Nanobody design against a Pseudomonas tail fiber assembly protein

The target is a tail fiber assembly protein from Pseudomonas.

Target sequence: MSYAVCNDRYYQRAVSSKEDVAEGEYFSELPVEIISAPLTNDQILAAAIDKADQLLSLAAIRIAPLQDAVDLKKPDADTSLLNNWKQYRIDVSRVTTQSGFPSEIIWPVEPS

Starting nanobody, numbered sequentially along the chain: EVQLVESGGGLVQAGGSLRLSCVASGITYRLPDMAWYRQPPGNERDWVATIFLLGTDYADSVKGRFTVSRDNAKNTLYLQMNSLEPEDTATYYCWDRIRDIWGQGTLVTVSS

Backbone model:
């Protein structure tokens, strides 16, 4: 099995012969060690926003039944836990205001 | 390359309404924190409103009259301006706080 290797070695693909190698690649009879491309600033930012959105979605799921129990005055209603989850949701929504965002983020801790 | 383009400005009589739009291009993920600023003739830019990942904040001078919102599918930020007064006359700018990118502005003139 022969390979077409990207000149920067960020990827390689199997090929049948030298003629299958595209511009910007070189031919190799053996697989080569692939190195990871560094993340761009936009990729780092996108990943941070995606994680924040996932945590906001989780918080909404946790808050809904807690709010229902408080609204219906159930004997097991936990107003303190509800408020802690609401604060968590606010803190996640404002993670963009941290001085280290998006590279070094202190993620809020989920309520227990 | 990220670019912001405002639109929707114009001449409106006092008590009237306008809706401004800010379209972002060159982005492959949803917009993070965005803000509206305005620059009255002969004055510095004043903060109007901010929209975070979740939630909004407003300058006292516009609370109850202006509403900021966004459509993440269209990468568009909106400013709904109601009960306009001559003091609202300004060039309105959208701002991507994370990237420190400004639009070119849209002029709003409120006549008495």
């Amino acid at each position: 099995m022969s390979y077409a290797v990207c000149n920067d070695r960020y990827y390689q693909r199997a090929v049948s012969s030298k003629e299958d190698v595209a511009e910007g690649e070189y031919f190799s009879e053996l697989p080569v060690e692939i190195i990871s491309a560094p993340l761009t600033n936009d990729q780092i930012l996108a990943a941070a926003i995606d994680k924040a959105d996932q945590l906001l979605s989780l918080a909404a799921i946790r808050i809904a039944p807690l709010q229902d129990a408080v609204d219906l005055k159930k004997p097991d209603a936990d107003t303190s836990l509800l408020n802690n989850w609401k604060q968590y949701r606010i803190d996640v929504s404002r993670v963009t205001t941290q001085s280290g965002f998006p590279s070094e983020i202190i993620w809020p801790v989920e309520p227990s | 390359e990220v670019q912001l383009v405002e639109s929707g400005g114009g001449l409106v009589q006092a008590g009237g309404s306008l809706r401004l739009s800010c379209v972002a291009s060159g982005i492959t993920y949803r917009l993070p924190d965005m803000a509206w600023y305005r620059q009255p003739p002969g004055n510095e830019r004043d903060w109007v409103a901010t929209i975070f990942l979740l939630g909004t904040d407003y300058a006292d001078s516009v609370k109850g009259r202006f509403t900021v919102s966004r459509d993440n599918a269209k990468n568009t930020l909106y400013l709904q301006m109601n009960s306009l007064e001559p003091e609202d006359t300004a060039t309105y700018y959208c701002w991507d706080r994370i990237r420190d990118i400004w639009g070119q502005g849209t002029l709003v003139t409120v006549s008495s």

All structures and binding changes here are predictions from a computational model, not measurements.

The first mutant combines Leu53 to Glu in CDR2 with Ile98 to Glu in CDR3 and is predicted to be severely damaging. In the starting design, Leu53 rests against target Ser93 and Thr96, and Ile98 against target Leu45 and Phe101. The mutant cannot be placed reliably. Burying charges where nonpolar side chains sat is a likely cost, though the two mutations cannot be judged separately.

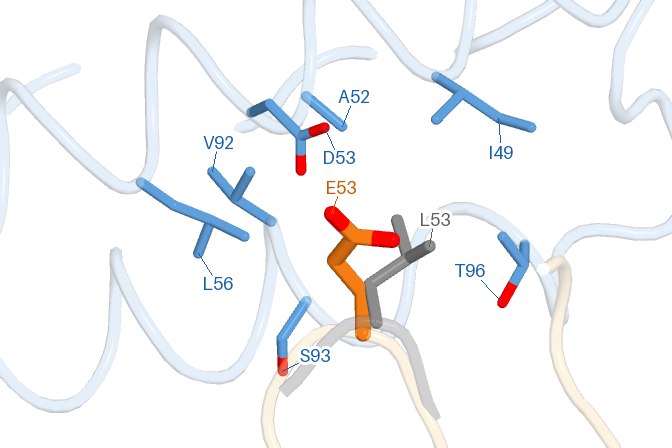
Leu53 to Glu, overlaid on the earlier pose near target Ser93 and Thr96, with the old side chain gray, the new one orange and target residues blue. These views use one predicted model apiece and draw its polar contacts as dashes; the description keeps to bonds found in a majority of the models.

Ile98 to Leu with Arg99 to Tyr, both in CDR3, is predicted to weaken binding. Leucine keeps the nonpolar character of Ile98 but branches differently, while tyrosine removes the charge of Arg99, which only grazes target Asp42 and Leu45. The model finds no dependable pose, and either mutation could be responsible.

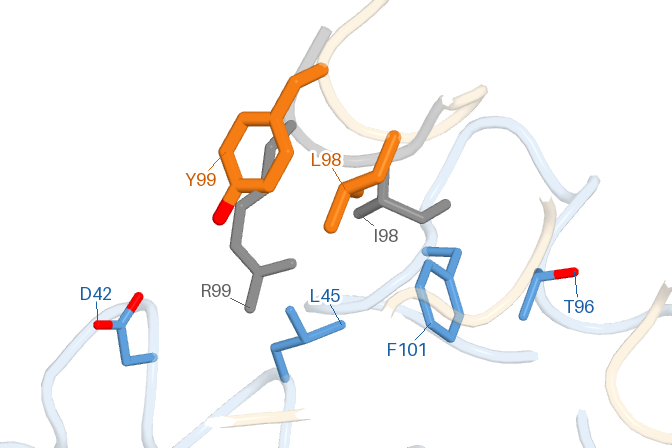
Ile98 to Leu and Arg99 to Tyr, with target Asp42, Leu45, Thr96 and Phe101.

With Arg30 to Tyr in CDR1 and Arg97 to Tyr in CDR3, the nanobody is much less likely to bind, by the model. Arg30 lies against target Ile49 and forms a salt bridge with target Asp53, while Arg97 hydrogen bonds to the backbone of target Thr96. Tyrosine cannot make that salt bridge, which may be part of why the mutant has no clear placement.

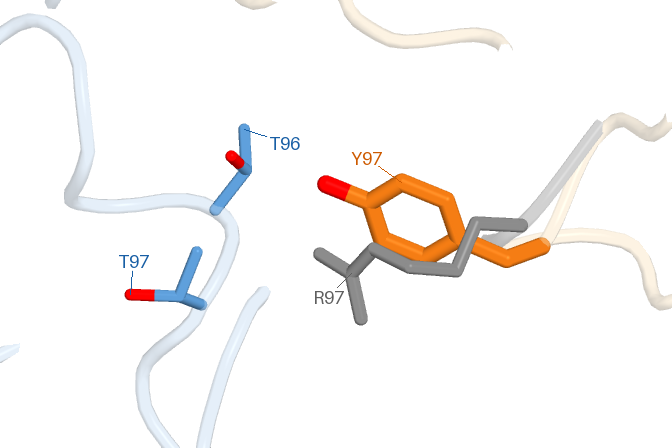
Arg97 to Tyr, overlaid on the earlier pose beside target Thr96 and Thr97.

Tyr29 to Gly in CDR1 is predicted to strengthen binding. The tyrosine covers target Asp42, Leu45, Ala46 and Ile49, whereas glycine just brushes Ala46. Binder Phe52 also loses contact with target Thr97, and binder Leu54 loses a backbone hydrogen bond to target Ser93. These losses do not explain the gain, though removing the ring may relieve crowding or let the loop bend more easily. The Gly29 design becomes the running best.

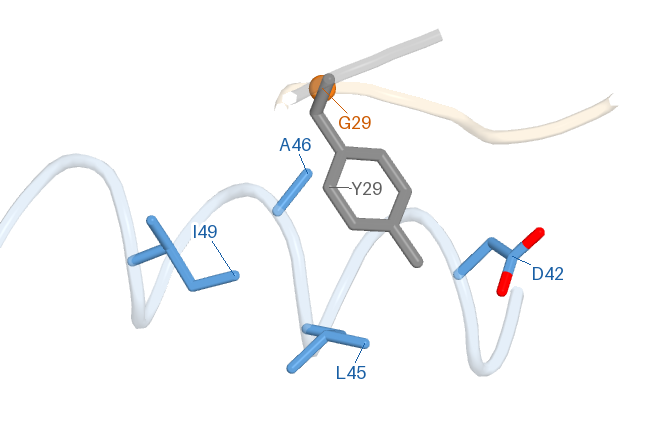
Tyr29 to Gly, with target Asp42, Leu45, Ala46 and Ile49.

The CDR1 pair Thr28 to Pro and Leu31 to Thr is inferior to the running best by the score. Proline keeps the contact of Thr28 with target Asp42, but threonine gives up the light touch of Leu31 on target Ile49. Binder Pro32 gains contacts with target Ile49 and Thr96, while binder Arg99 loses a salt bridge to target Asp42 present in the running best. That lost charge pair may outweigh the new packing.

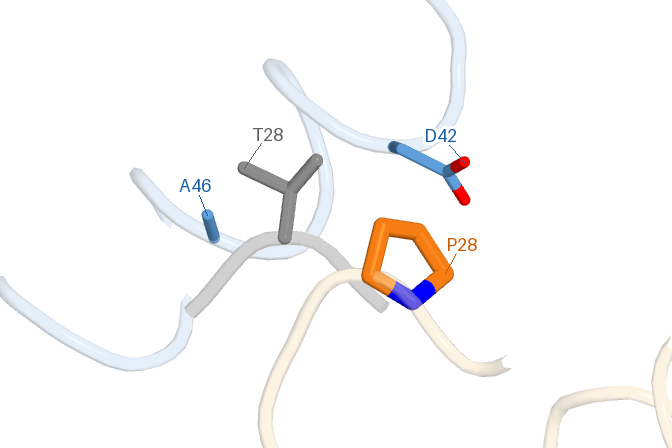
Thr28 to Pro, with target Asp42 and Ala46.

Arg97 to His is predicted to be damaging. The arginine reaches the backbone of target Thr96 with a hydrogen bond, while the shorter histidine makes no lasting contact with the target. In this design, losing that bond with nothing to offset it is a plausible cause.

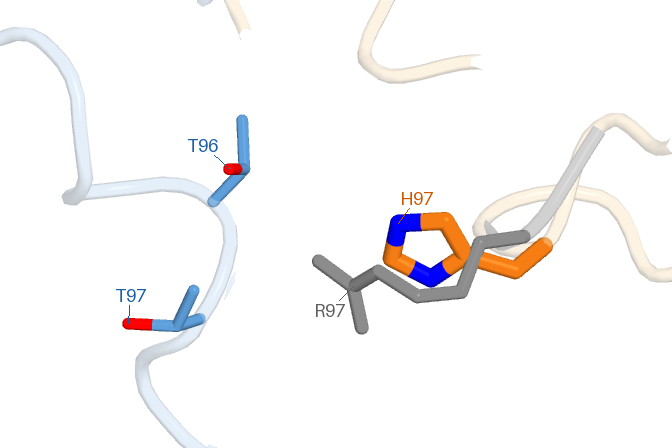
Arg97 to His, with target Thr96 and Thr97.

Arg30 to Ile together with Phe52 to Arg in CDR2 is predicted to weaken binding greatly, and no trustworthy pose emerges. Isoleucine cannot pair with target Asp53 as Arg30 does. Phe52 lies against target Arg94, so an arginine in its place could also bring two positive charges together.

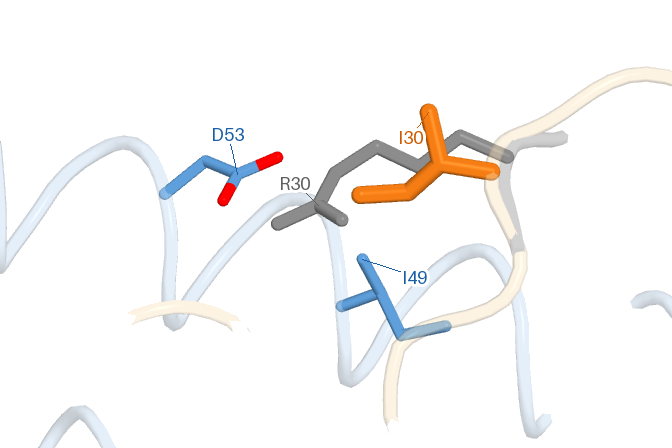
Arg30 to Ile, overlaid on the earlier pose near target Ile49 and Asp53.

Thr28 to Tyr is predicted to be tolerated, with about the same result as the running best. The ring keeps the threonine's contact with target Asp42 and extends along the helix to Gln43 and Ala46. The position evidently has room, but the extra contact brings no clear benefit, and Thr28 stays.

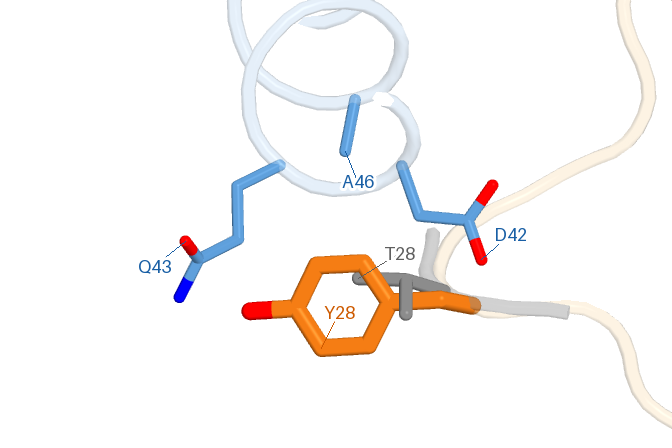
Thr28 to Tyr, with target Asp42, Gln43 and Ala46.

Gly26 to Arg in CDR1 leaves predicted binding essentially unchanged. The glycine is only marginally in contact with target Asp42, and the arginine finds no steady partner despite that nearby negative charge. This position appears peripheral, and the mutation is not kept.

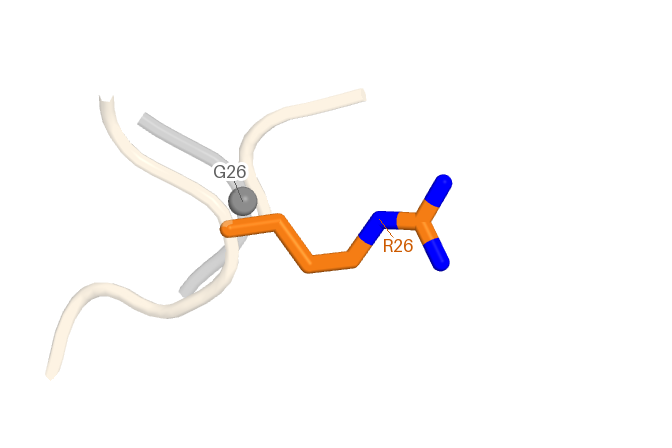
Gly26 to Arg, with no target residue close enough to be drawn.

The mutant carrying Asp33 to Ser in CDR1 and Leu53 to Pro is far inferior by the score. Both original residues meet target Thr96, Asp33 through a hydrogen bond as well as packing, and Leu53 also touches target Ser93. The mutant's position on the target is uncertain. Serine may be too short for the bond, and proline may distort CDR2.

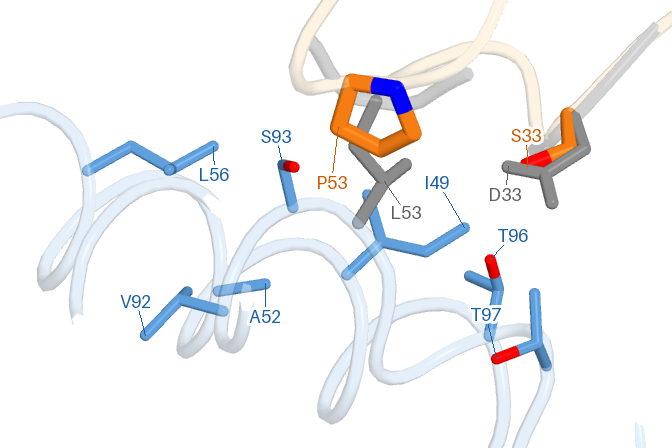
Asp33 to Ser and Leu53 to Pro, overlaid on the earlier pose near target Ser93 and Thr96.

Arg97 to Ile with Ile98 to Thr makes the nanobody less likely to bind, by the model. The hydrogen bond from position 97 to target Thr96 disappears, and binder Leu53 loses contact with target Ser93. Thr98 still touches target Leu45 and Phe101, but a smaller, more polar side chain probably suits them less well. The share of each mutation is unresolved.

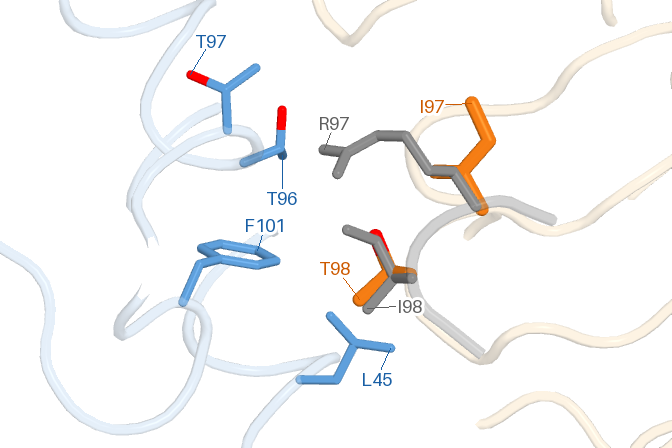
Arg97 to Ile and Ile98 to Thr, with target Leu45, Thr96, Thr97 and Phe101.

For Phe52 to Asp, the prediction is weaker binding. Although its charge might seem to suit target Arg94, the aspartate holds no contact where the ring used to pack. Binder Arg30 gains contact with target Ala46 and a salt bridge to Asp50, and binder Pro32 meets target Ile49. However, binder Leu54 leaves target Leu56 and Arg89, and binder Ile98 leaves target Leu45. The ring therefore seems to help seat the wider interface.

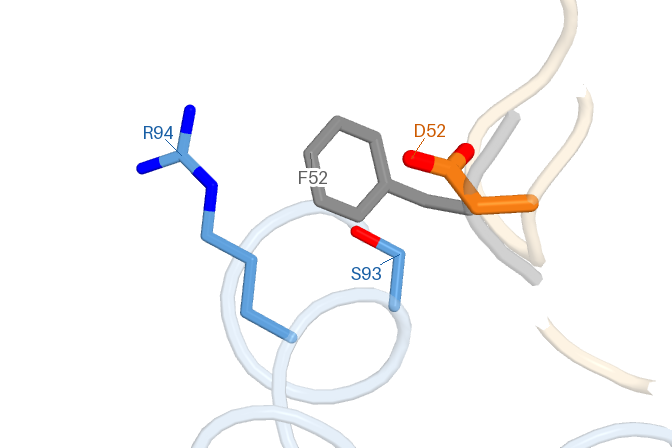
Phe52 to Asp, with target Ser93 and Arg94.

Arg30 to Glu is inferior by the score. Glutamate still lies against target Ile49, but the salt bridge to target Asp53 gives way to two nearby negative charges. New contacts from binder Pro32 to target Ile49 and from binder Phe52 to target Thr97 do not compensate, suggesting that the charge at position 30 matters.

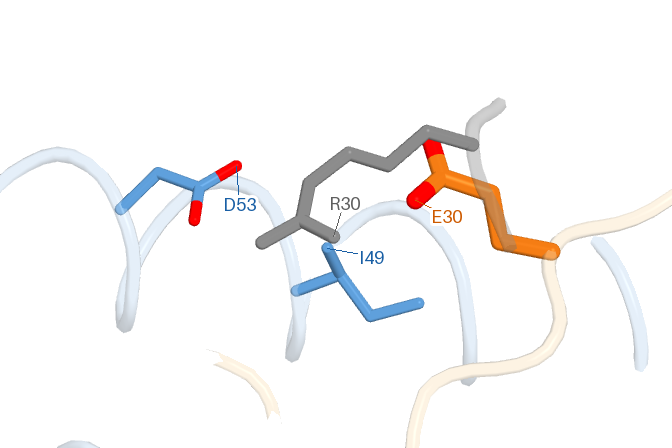
Arg30 to Glu, with target Ile49 and Asp53.

Leu54 to His in CDR2 is predicted to be advantageous. Histidine keeps the leucine's packing against target Leu56 and Arg89, adds a hydrogen bond to Arg89, and makes backbone hydrogen bonds with target Ser93 and Arg94. A polar ring seems well suited to a site offering both nonpolar surface and bonding partners. The running best now carries Gly29 and His54.

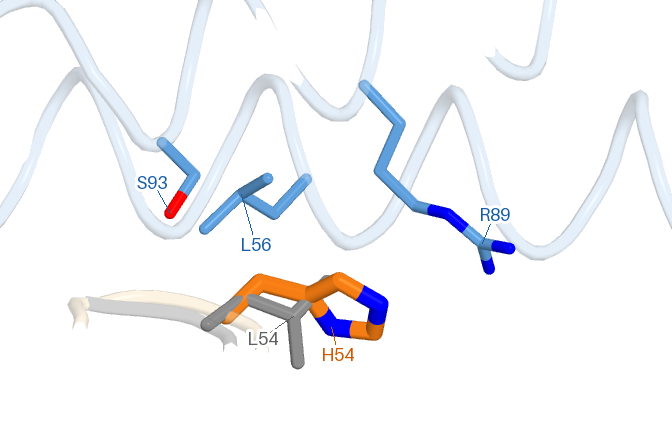
Leu54 to His, with target Leu56, Arg89 and Ser93.

Combining Arg30 to Gln with Phe52 to Leu is predicted to be very damaging. Glutamine lacks the charge that pairs with target Asp53, and leucine offers target Arg94 no aromatic face. The model cannot settle on a pose, which fits the earlier losses from single mutations at both positions.

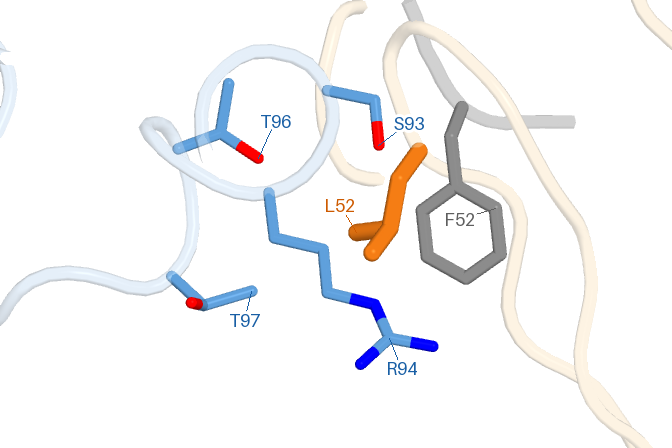
Phe52 to Leu, with target Ser93, Arg94, Thr96 and Thr97.

His54 to Tyr with Arg97 to Ile is superior by the score. Tyrosine retains the packing on target Leu56 and Arg89, the hydrogen bond to Arg89 and the backbone bond with Ser93, but drops the one with Arg94. Ile97 has no steady target contact, so the bond to target Thr96 goes too and is evidently dispensable here. The contacts do not account for the gain, and neither mutation is tested alone. Both join Gly29 in the running best.

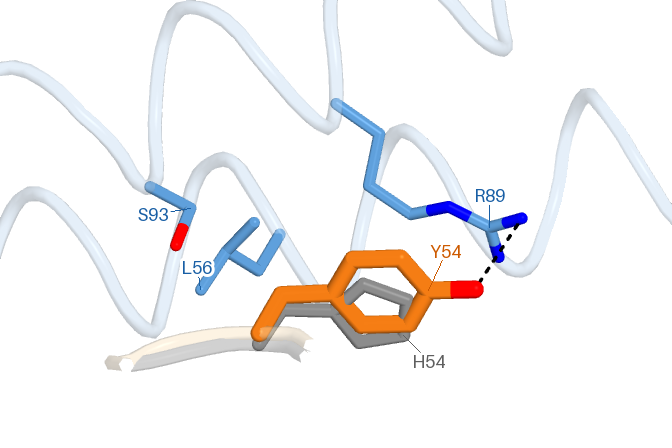
His54 to Tyr, with target Leu56, Arg89 and Ser93.

With Phe52 to Ile and Tyr54 to Asp, binding becomes far less likely, by the model, and the pose is unresolved. The pair removes both rings that lie against target arginines, Phe52 on Arg94 and Tyr54 on Arg89. Aspartate could in principle pair with Arg89, but is probably too short and polar to cover target Leu56.

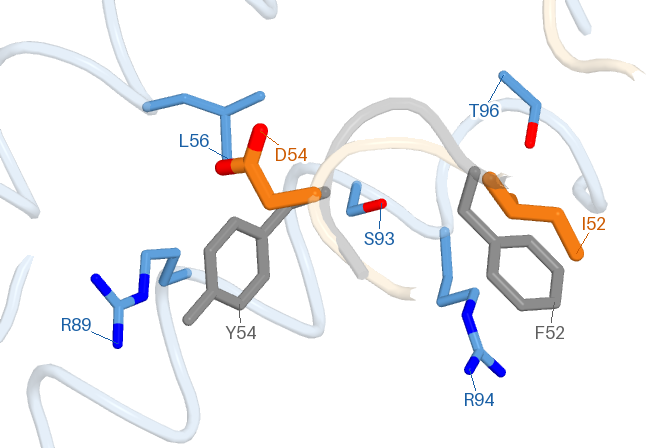
Phe52 to Ile and Tyr54 to Asp, overlaid on the earlier pose near target Leu56, Arg89 and Arg94.

Tyr54 to Thr is predicted to weaken binding sharply. Threonine touches target Leu56 and Ser93 but loses Arg89 and the tyrosine's hydrogen bonds. Binder Phe52 also comes away from target Arg94, and binder Leu53 from target Ser93. A side chain long enough to reach Arg89, as leucine, histidine and tyrosine all are, seems to hold CDR2 in place.

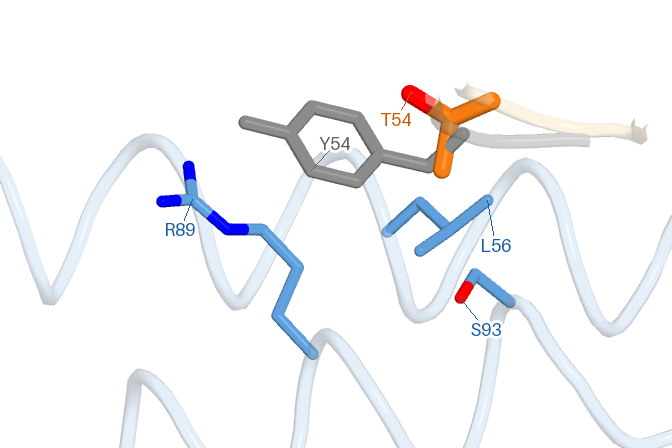
Tyr54 to Thr, with target Leu56, Arg89 and Ser93.

The best design overall differs from the start by Tyr29 to Gly, Leu54 to Tyr and Arg97 to Ile. It is far superior by the score, and its interface is predicted with confidence.

Final nanobody: EVQLVESGGGLVQAGGSLRLSCVASGITGRLPDMAWYRQPPGNERDWVATIFLYGTDYADSVKGRFTVSRDNAKNTLYLQMNSLEPEDTATYYCWDIIRDIWGQGTLVTVSS

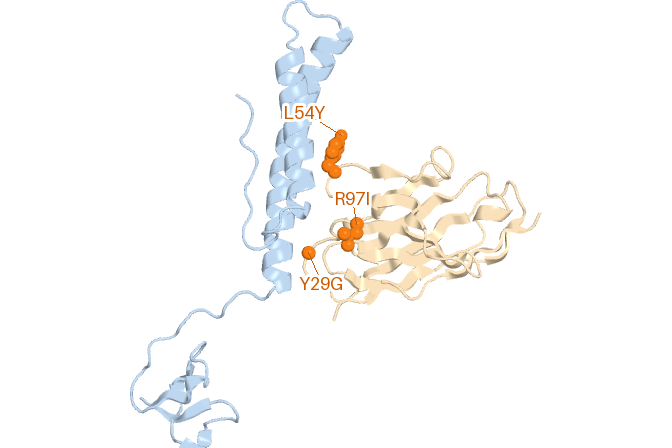
The final complex, with the target pale blue, the nanobody pale orange and the side chains that differ from the start as orange spheres.

Against this target, the predictions favor a CDR2 with an aromatic Phe52 on target Arg94 and a hydrogen-bonding ring, tyrosine or histidine, at position 54 against target Leu56 and Arg89. In CDR1 they favor a positive Arg30 for target Asp53, and glycine over tyrosine at position 29.

The best design also keeps Leu53 on target Ser93 and Thr96, Asp33 hydrogen bonded to target Thr96, and a nonpolar Ile98 on target Leu45, Thr96 and Phe101. Target Asp42 takes a salt bridge from binder Arg99 and hydrogen bonds from binder Thr28. The case for keeping Asp33, Leu53, Ile98 and Arg99 is less direct, since each is only mutated in pairs. Binder positions 26 and 28 tolerate larger side chains without gain, and position 97 need not touch the target when paired with Tyr54.

The predictions argue against acidic residues at binder positions 30 and 52, short side chains at 54, and probably polar or charged replacements at 53 and 98. They also give no reason to add bulk to CDR1 simply to make more contact.